The starting design is a 66-residue helical minibinder that sits against a bacterial SnoaL-like domain-containing protein.

Target sequence: MPPEDIVAGQLAAYNRRDLEQFLSYYADPVRLCSFPSGEELADLSGPAFRPRYQALFESSPNLRATVSSRITLGDIVIDEELVTGFMGDRTIQAVAIYQVGPDKIERVWFVDRGLAARDQRREEQQ

Starting design: GRPLTPDELLKAAYEKAKREHPEGLDSPEAINKFVVEFAEAQGLDDLDPNLFVFLFMAVKKAVAKR

Structure prediction before any mutation:
Amino acid sequence: MPPEDIVAGQLAAYNRRDLEQFLSYYADPVRLCSFPSGEELADLSGPAFRPRYQALFESSPNLRATVSSRITLGDIVIDEELVTGFMGDRTIQAVAIYQVGPDKIERVWFVDRGLAARDQRREEQQ
Amino acid sequence: GRPLTPDELLKAAYEKAKREHPEGLDSPEAINKFVVEFAEAQGLDDLDPNLFVFLFMAVKKAVAKR
């Protein structure tokens, strides 16, 4: 199964809030990390992965992720996402980098938005 | 004071929810409202969605049990 199709499958399950189908696209264990630091996010990885997404789906009955841009090269897929319906009516912009194994996603990096505070400070100085 | 760490925020949210809602909160919407109000009072950045989900988990644990 092409890496892009695996990532699209988990996105479809996410948009149905189908926890078991969503989890079926991921390795056990899966590693979720911050980018660019590469630091593993223990609160999201391995045994933490299921309860985190269970809570997300429970708290967010109208959750929907839309991919505005996708880049694929080999076993890497990079999605620019807009997520609506997060814990009510909140909206999140995110970039996720997926490393896809033979049949499952093995690692994800989330682009660290902590740099937004640094960028805001630069804009204020201009 | 200094900004609270994520662990300190989770503990503070848990303890506040348990203190203020001994009767429990029985819906995701009620828990969401508590979490959002707690985060706003702490001046938290809306750019960290994982912290919001962890706050939901902590508050749900604090007010579950009935």

The binder's third helix supplies most of the interface. Its Val53 nestles among target Arg52, Ala55, Leu56 and Phe86, with binder Pro49, Phe52, Phe54, Phe56 and Met57 packing nearby. Binder Asn50 hydrogen-bonds to target Arg52, and binder Lys60 pairs with target Glu58. The second helix rests on target Met87. The structures and binding effects described here, however plausible, are computed and have not been measured. Each mutant is built from and compared with the baseline, the best design so far.

The mutant D46V+F56R is predicted to bind far worse. In the baseline, binder Asp46 forms a salt bridge with target Arg90, and Phe56 lies against target Glu58, Ser59 and Met87. The edits remove one charge and put another in place of a ring. No reliable bound arrangement emerges, and either edit could be responsible.

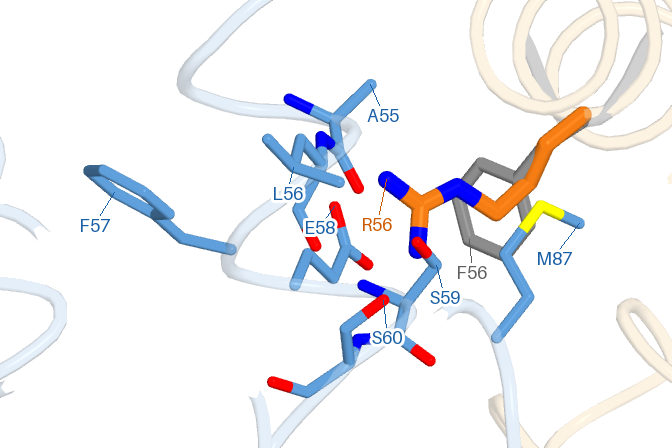
F56R laid onto the baseline pose near target Glu58, Ser59 and Met87, with the old side chain gray, the new one orange and target residues blue. Only one of the repeated predictions is pictured each time, with dashes for its possible hydrogen bonds; the text follows the consensus of the predictions, so the two can differ.

F56Y+M57F is far inferior by the score. Binder Met57 ordinarily lies against target Pro51 and Ala55, next to the patch covered by binder Phe56. With both side chains enlarged, the binder cannot be placed with confidence, and this pair alone does not show why.

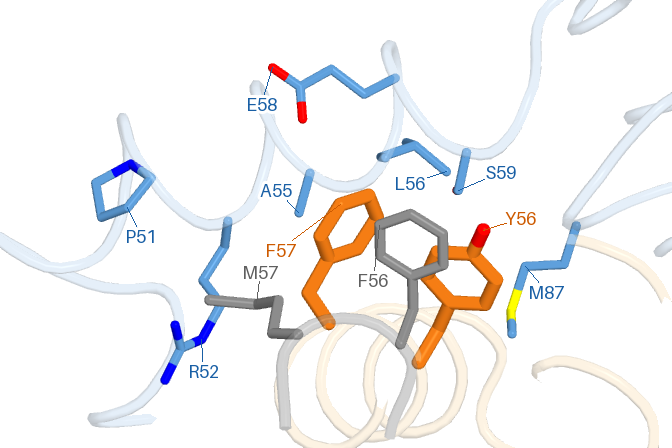
F56Y+M57F beside target Pro51, Ala55, Glu58 and Met87.

F56Y alone is predicted to strengthen binding and becomes the baseline. Tyrosine keeps the ring's contacts with target Glu58, Ser59 and Met87, reaches Ala55 and adds a hydrogen bond to Glu58, although binder Phe52 loses touch with target Phe86. A ring bearing a hydroxyl seems to suit this partly polar patch. The comparison also points to M57F as the harmful edit in the preceding pair.

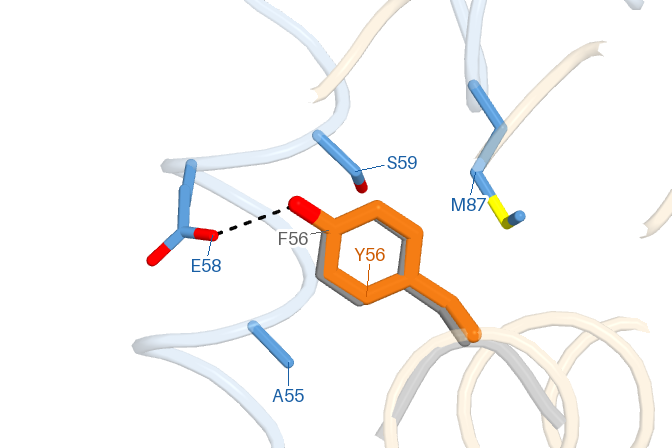
F56Y with target Ala55, Glu58, Ser59 and Met87.

M57L is predicted to weaken binding greatly. Leucine retains the contact with target Ala55 but loses Pro51. Both side chains are hydrophobic, so the difference probably lies in shape: methionine is longer, unbranched and more flexible.

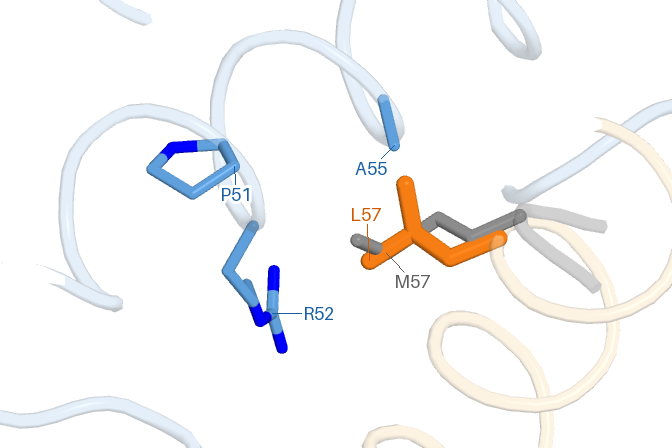
M57L against target Pro51, Arg52 and Ala55.

D46P is inferior by the score. In the baseline, this binder loop residue has its salt bridge to target Arg90 and a backbone hydrogen bond with target Arg113. Proline only grazes target Arg90 and Ile92. New packing elsewhere, of binder Phe52 on target Phe86 and binder Met57 on target Arg52, apparently does not repay the lost polar contacts.

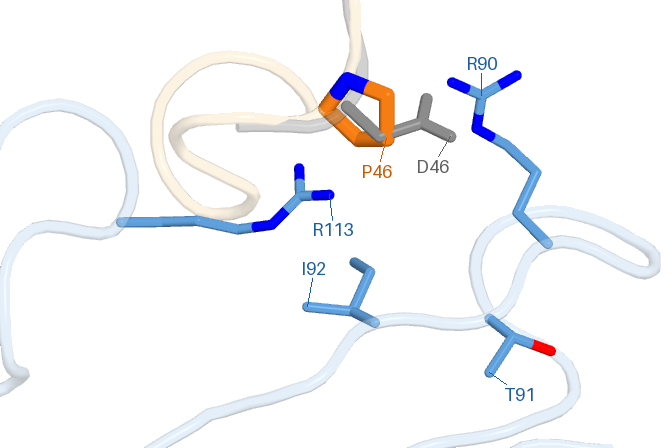
D46P near target Arg90, Ile92 and Arg113.

With V35F, the design is predicted to bind far worse. Val35, on the binder's second helix, touches target Met87, whereas the mutant has no dependable pose. A phenyl ring may be too large for the space that valine fills.

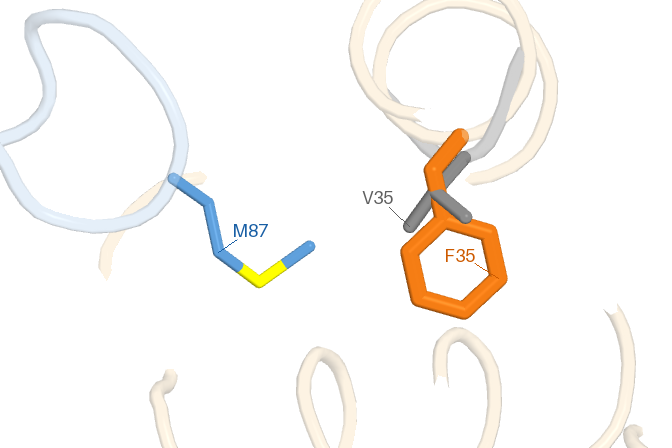
V35F laid onto the baseline pose beside target Met87.

N32Q+Y56N is far inferior by the score. Binder Asn32 hydrogen-bonds to the backbone of target Ser59 and leans on Met87, residues that binder Tyr56 also touches. Lengthening the amide and removing the ring disturb the same patch together, and the binder's placement becomes uncertain.

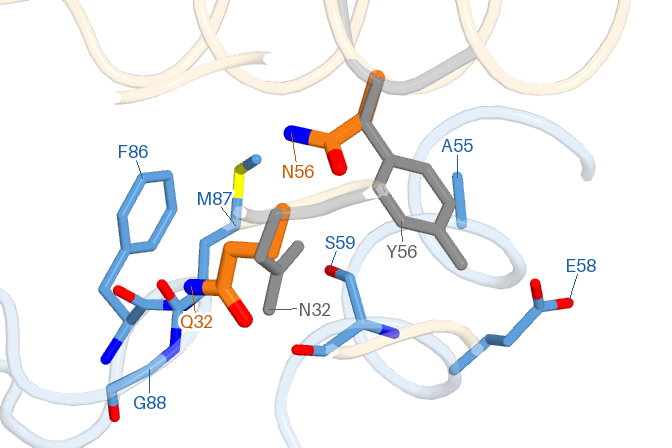
N32Q+Y56N overlaid on the baseline pose near target Glu58, Ser59 and Met87.

Y56S is predicted to weaken binding sharply. Serine keeps a hydroxyl but is probably too short to span target Ala55, Glu58, Ser59 and Met87 as tyrosine does. No convincing complex results, suggesting that the hydroxyl is useful only with a ring to position it.

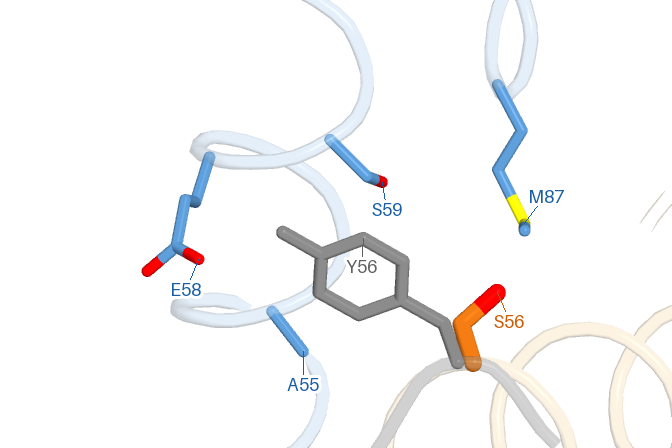
Y56S laid onto the baseline pose among target Ala55, Glu58, Ser59 and Met87.

T5S+F52A is superior by the score, and both edits are carried forward. Binder position 5 makes no lasting target contact before or after. At position 52, phenylalanine's contact with target Arg90 gives way to alanine's with Met87, while binder Leu47 gains a backbone hydrogen bond with target Arg90. The smaller side chain may let the binder settle differently, but neither edit is tested alone.

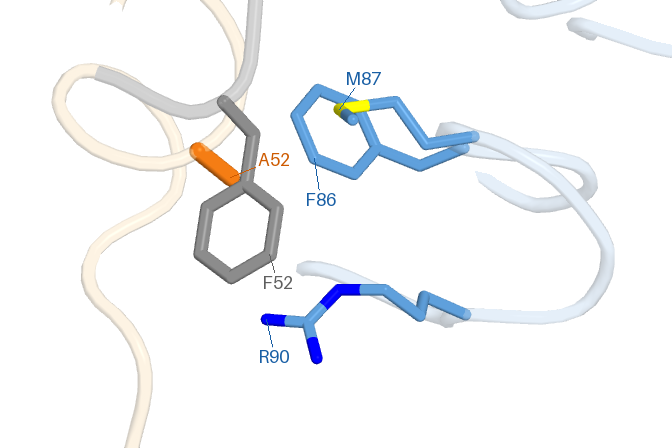
F52A beside target Phe86, Met87 and Arg90.

The P49I mutant is predicted to bind far worse. Pro49, early in the binder's third helix, fits against the target strand residues Phe86 and Ile92. With isoleucine there is no trustworthy pose. Proline's compact ring may matter both for fit and for restraining the backbone.

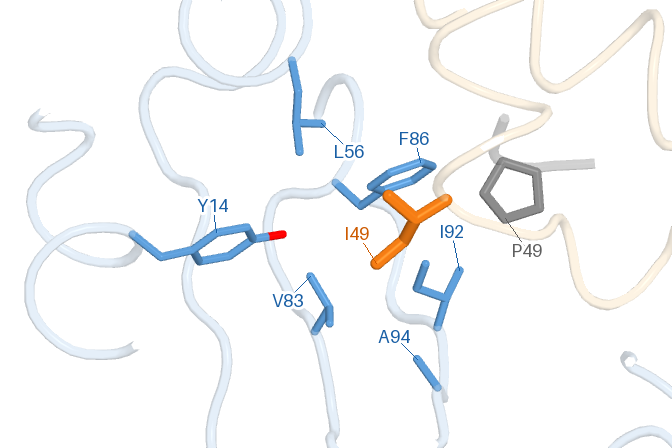
P49I near target Leu56, Phe86 and Ile92.

L47K is predicted to weaken binding. The binder loop loses its backbone hydrogen bond with target Arg90, and lysine merely brushes target Arg113 and Ala116, though binder Met57 gains contact with target Arg52. A shifted loop, or a positive charge near arginines, could explain the decline.

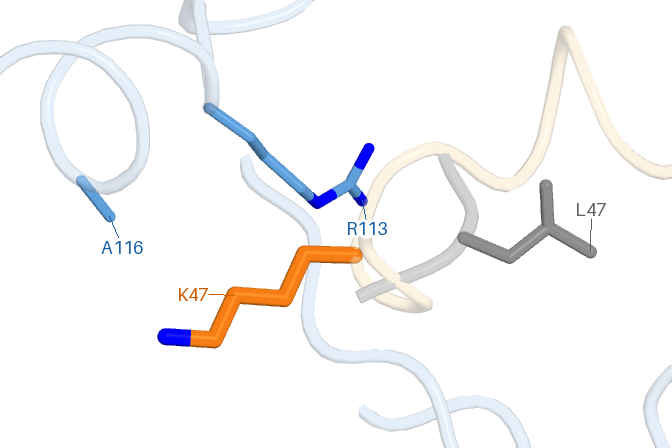
L47K near target Arg113 and Ala116, with the baseline binder laid onto the mutant's pose.

M57Q is inferior by the score. Glutamine still touches target Ala55 and replaces the packing against Pro51 with a hydrogen bond to its backbone. The penalty is milder than with leucine or phenylalanine, suggesting that the site prefers a long, unbranched side chain, ideally a nonpolar one.

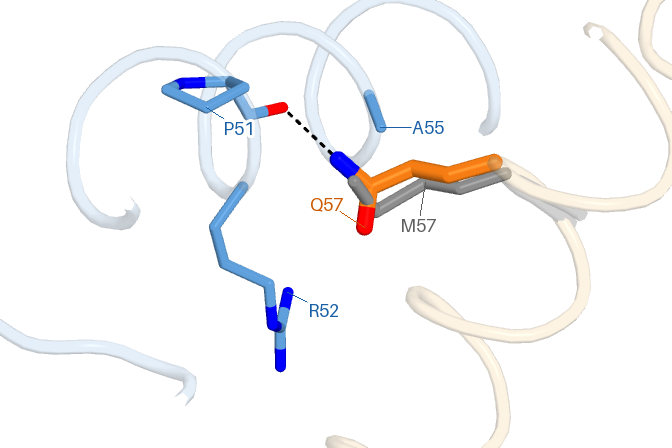
M57Q with target Pro51, Arg52 and Ala55.

V36F is predicted to strengthen binding and joins the baseline. Valine has no persistent target contact, but phenylalanine reaches from the second helix to target Met87 and Arg90, whose side chains can both lie favorably against a ring. Binder Asn32 also gains a hydrogen bond to the backbone of target Met87. These gains appear to outweigh the loss of binder Leu47's bond with target Arg90 and binder Ala52's contact with target Met87.

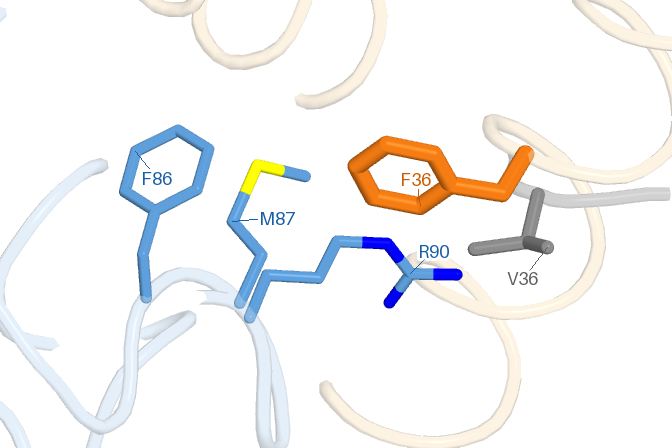
V36F beside target Phe86, Met87 and Arg90.

P3A leaves the score about level, so the baseline stands. Neither proline nor alanine engages the target consistently from this loop near the binder's amino terminus.

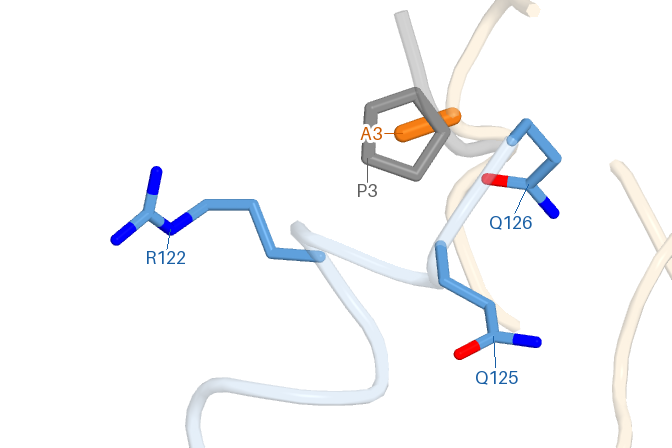
P3A with target Arg122, Gln125 and Gln126.

The F54Y mutant is predicted to bind about as well and is not kept. Phenylalanine rests on target Asp43 and Leu44. Tyrosine rests on Asp43 and Arg52 and hydrogen-bonds to the Asp43 backbone. The trade seems even, a reminder that an added hydrogen bond need not bring a net gain.

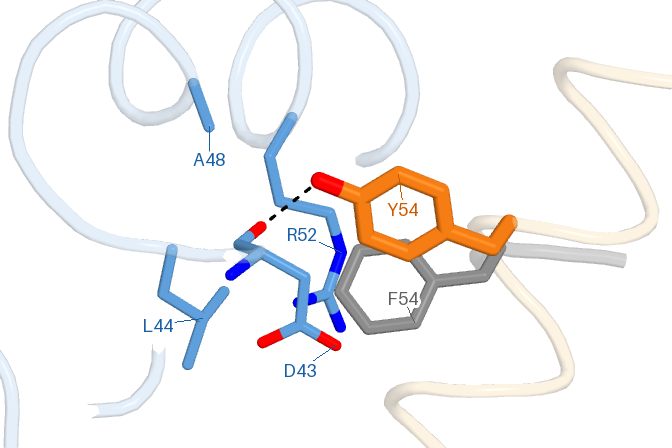
F54Y near target Asp43, Leu44 and Arg52.

P3K makes little difference to predicted binding, and the binder retains Pro3. Like proline and alanine, lysine finds no stable partner on the target, despite its length and charge.

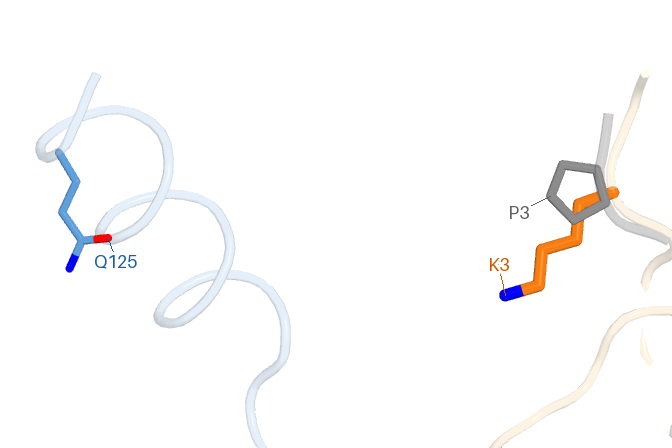
P3K with target Gln125.

V35L+K60A is far inferior by the score. Binder Val35 now only skims target Met87, while binder Lys60 lies along target Glu58 and forms a salt bridge with it. The mutant cannot be placed reliably. Losing the charge pair is a plausible cause, but crowding by leucine cannot be excluded.

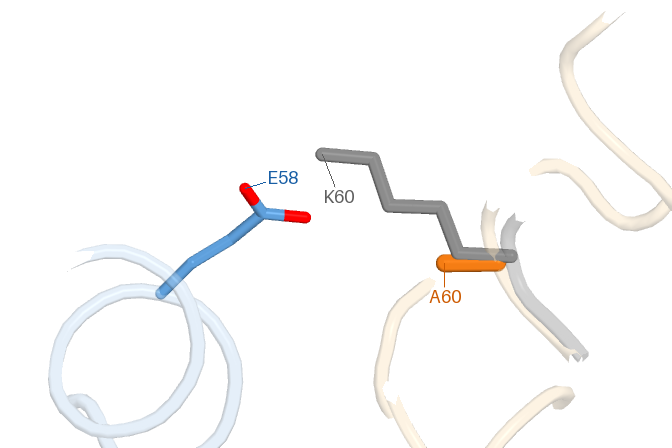
K60A overlaid on the baseline pose beside target Glu58.

N32Q alone is predicted to weaken binding greatly. Asparagine hydrogen-bonds to the backbones of target Ser59 and Met87, whereas glutamine bonds to those of Ser59 and Gly88 and still touches Met87. The extra methylene may strain the geometry, but such similar contacts do not explain so large a loss.

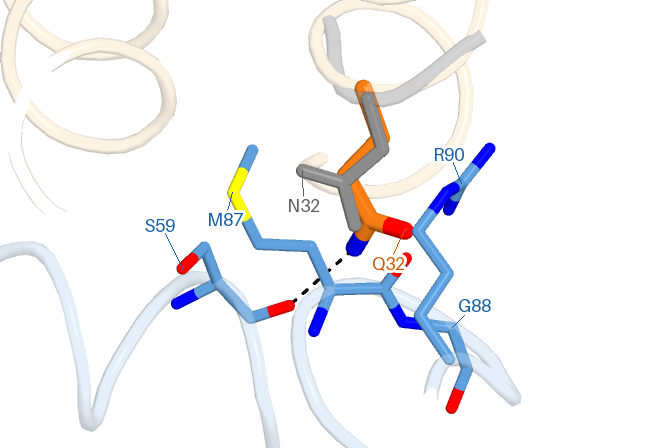
N32Q among target Ser59, Met87 and Gly88.

With N32L+D46L, the design is predicted to bind far worse. Leucine's side chain cannot replace binder Asn32's hydrogen bonds to the target backbone, and no credible pose is found. Binder Asp46 has no regular target contact in this baseline, which casts suspicion on N32L without isolating it.

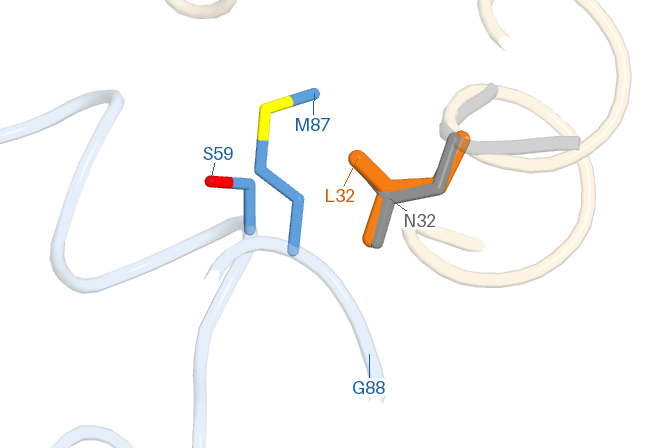
N32L laid onto the baseline pose near target Ser59, Met87 and Gly88.

The best design overall carries T5S+V36F+F52A+F56Y. It is predicted to bind far better than the start, and its interface is modelled with confidence.

Final design: GRPLSPDELLKAAYEKAKREHPEGLDSPEAINKFVFEFAEAQGLDDLDPNLAVFLYMAVKKAVAKR

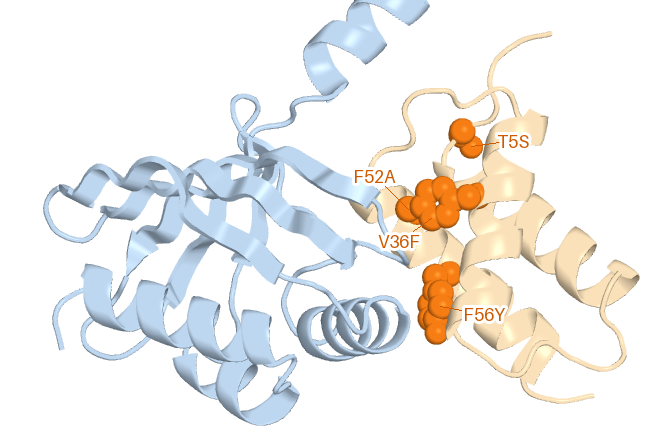
The final complex, with the target pale blue, the binder pale orange and the side chains changed by T5S+V36F+F52A+F56Y as orange spheres.

The predictions favor a binder that covers both the target helix around Ala55 and the surface formed by Phe86, Met87, Arg90 and Ile92. On the binder, this calls for compact Pro49, flexible and nonpolar Met57, an aromatic ring at position 36, and a tyrosine at 56 that both packs and hydrogen-bonds to target Glu58. Asn32 supplies a short amide for the target backbone, and alanine suffices at 52, where it finally touches target Phe86. Binder Pro28, Asn50 and Val53 also contribute contacts but are never varied, and Lys60's salt bridge looks worth keeping, though it is removed only in a paired edit.

The predictions disfavor small side chains at binder position 56, a longer one at 32, a bulky ring at 35, isoleucine at 49, and branched, aromatic or polar replacements at 57. In the binder's loop, proline at 46 and lysine at 47 are best avoided. Position 54 accepts either phenylalanine or tyrosine, and position 3 is indifferent to the edits tried.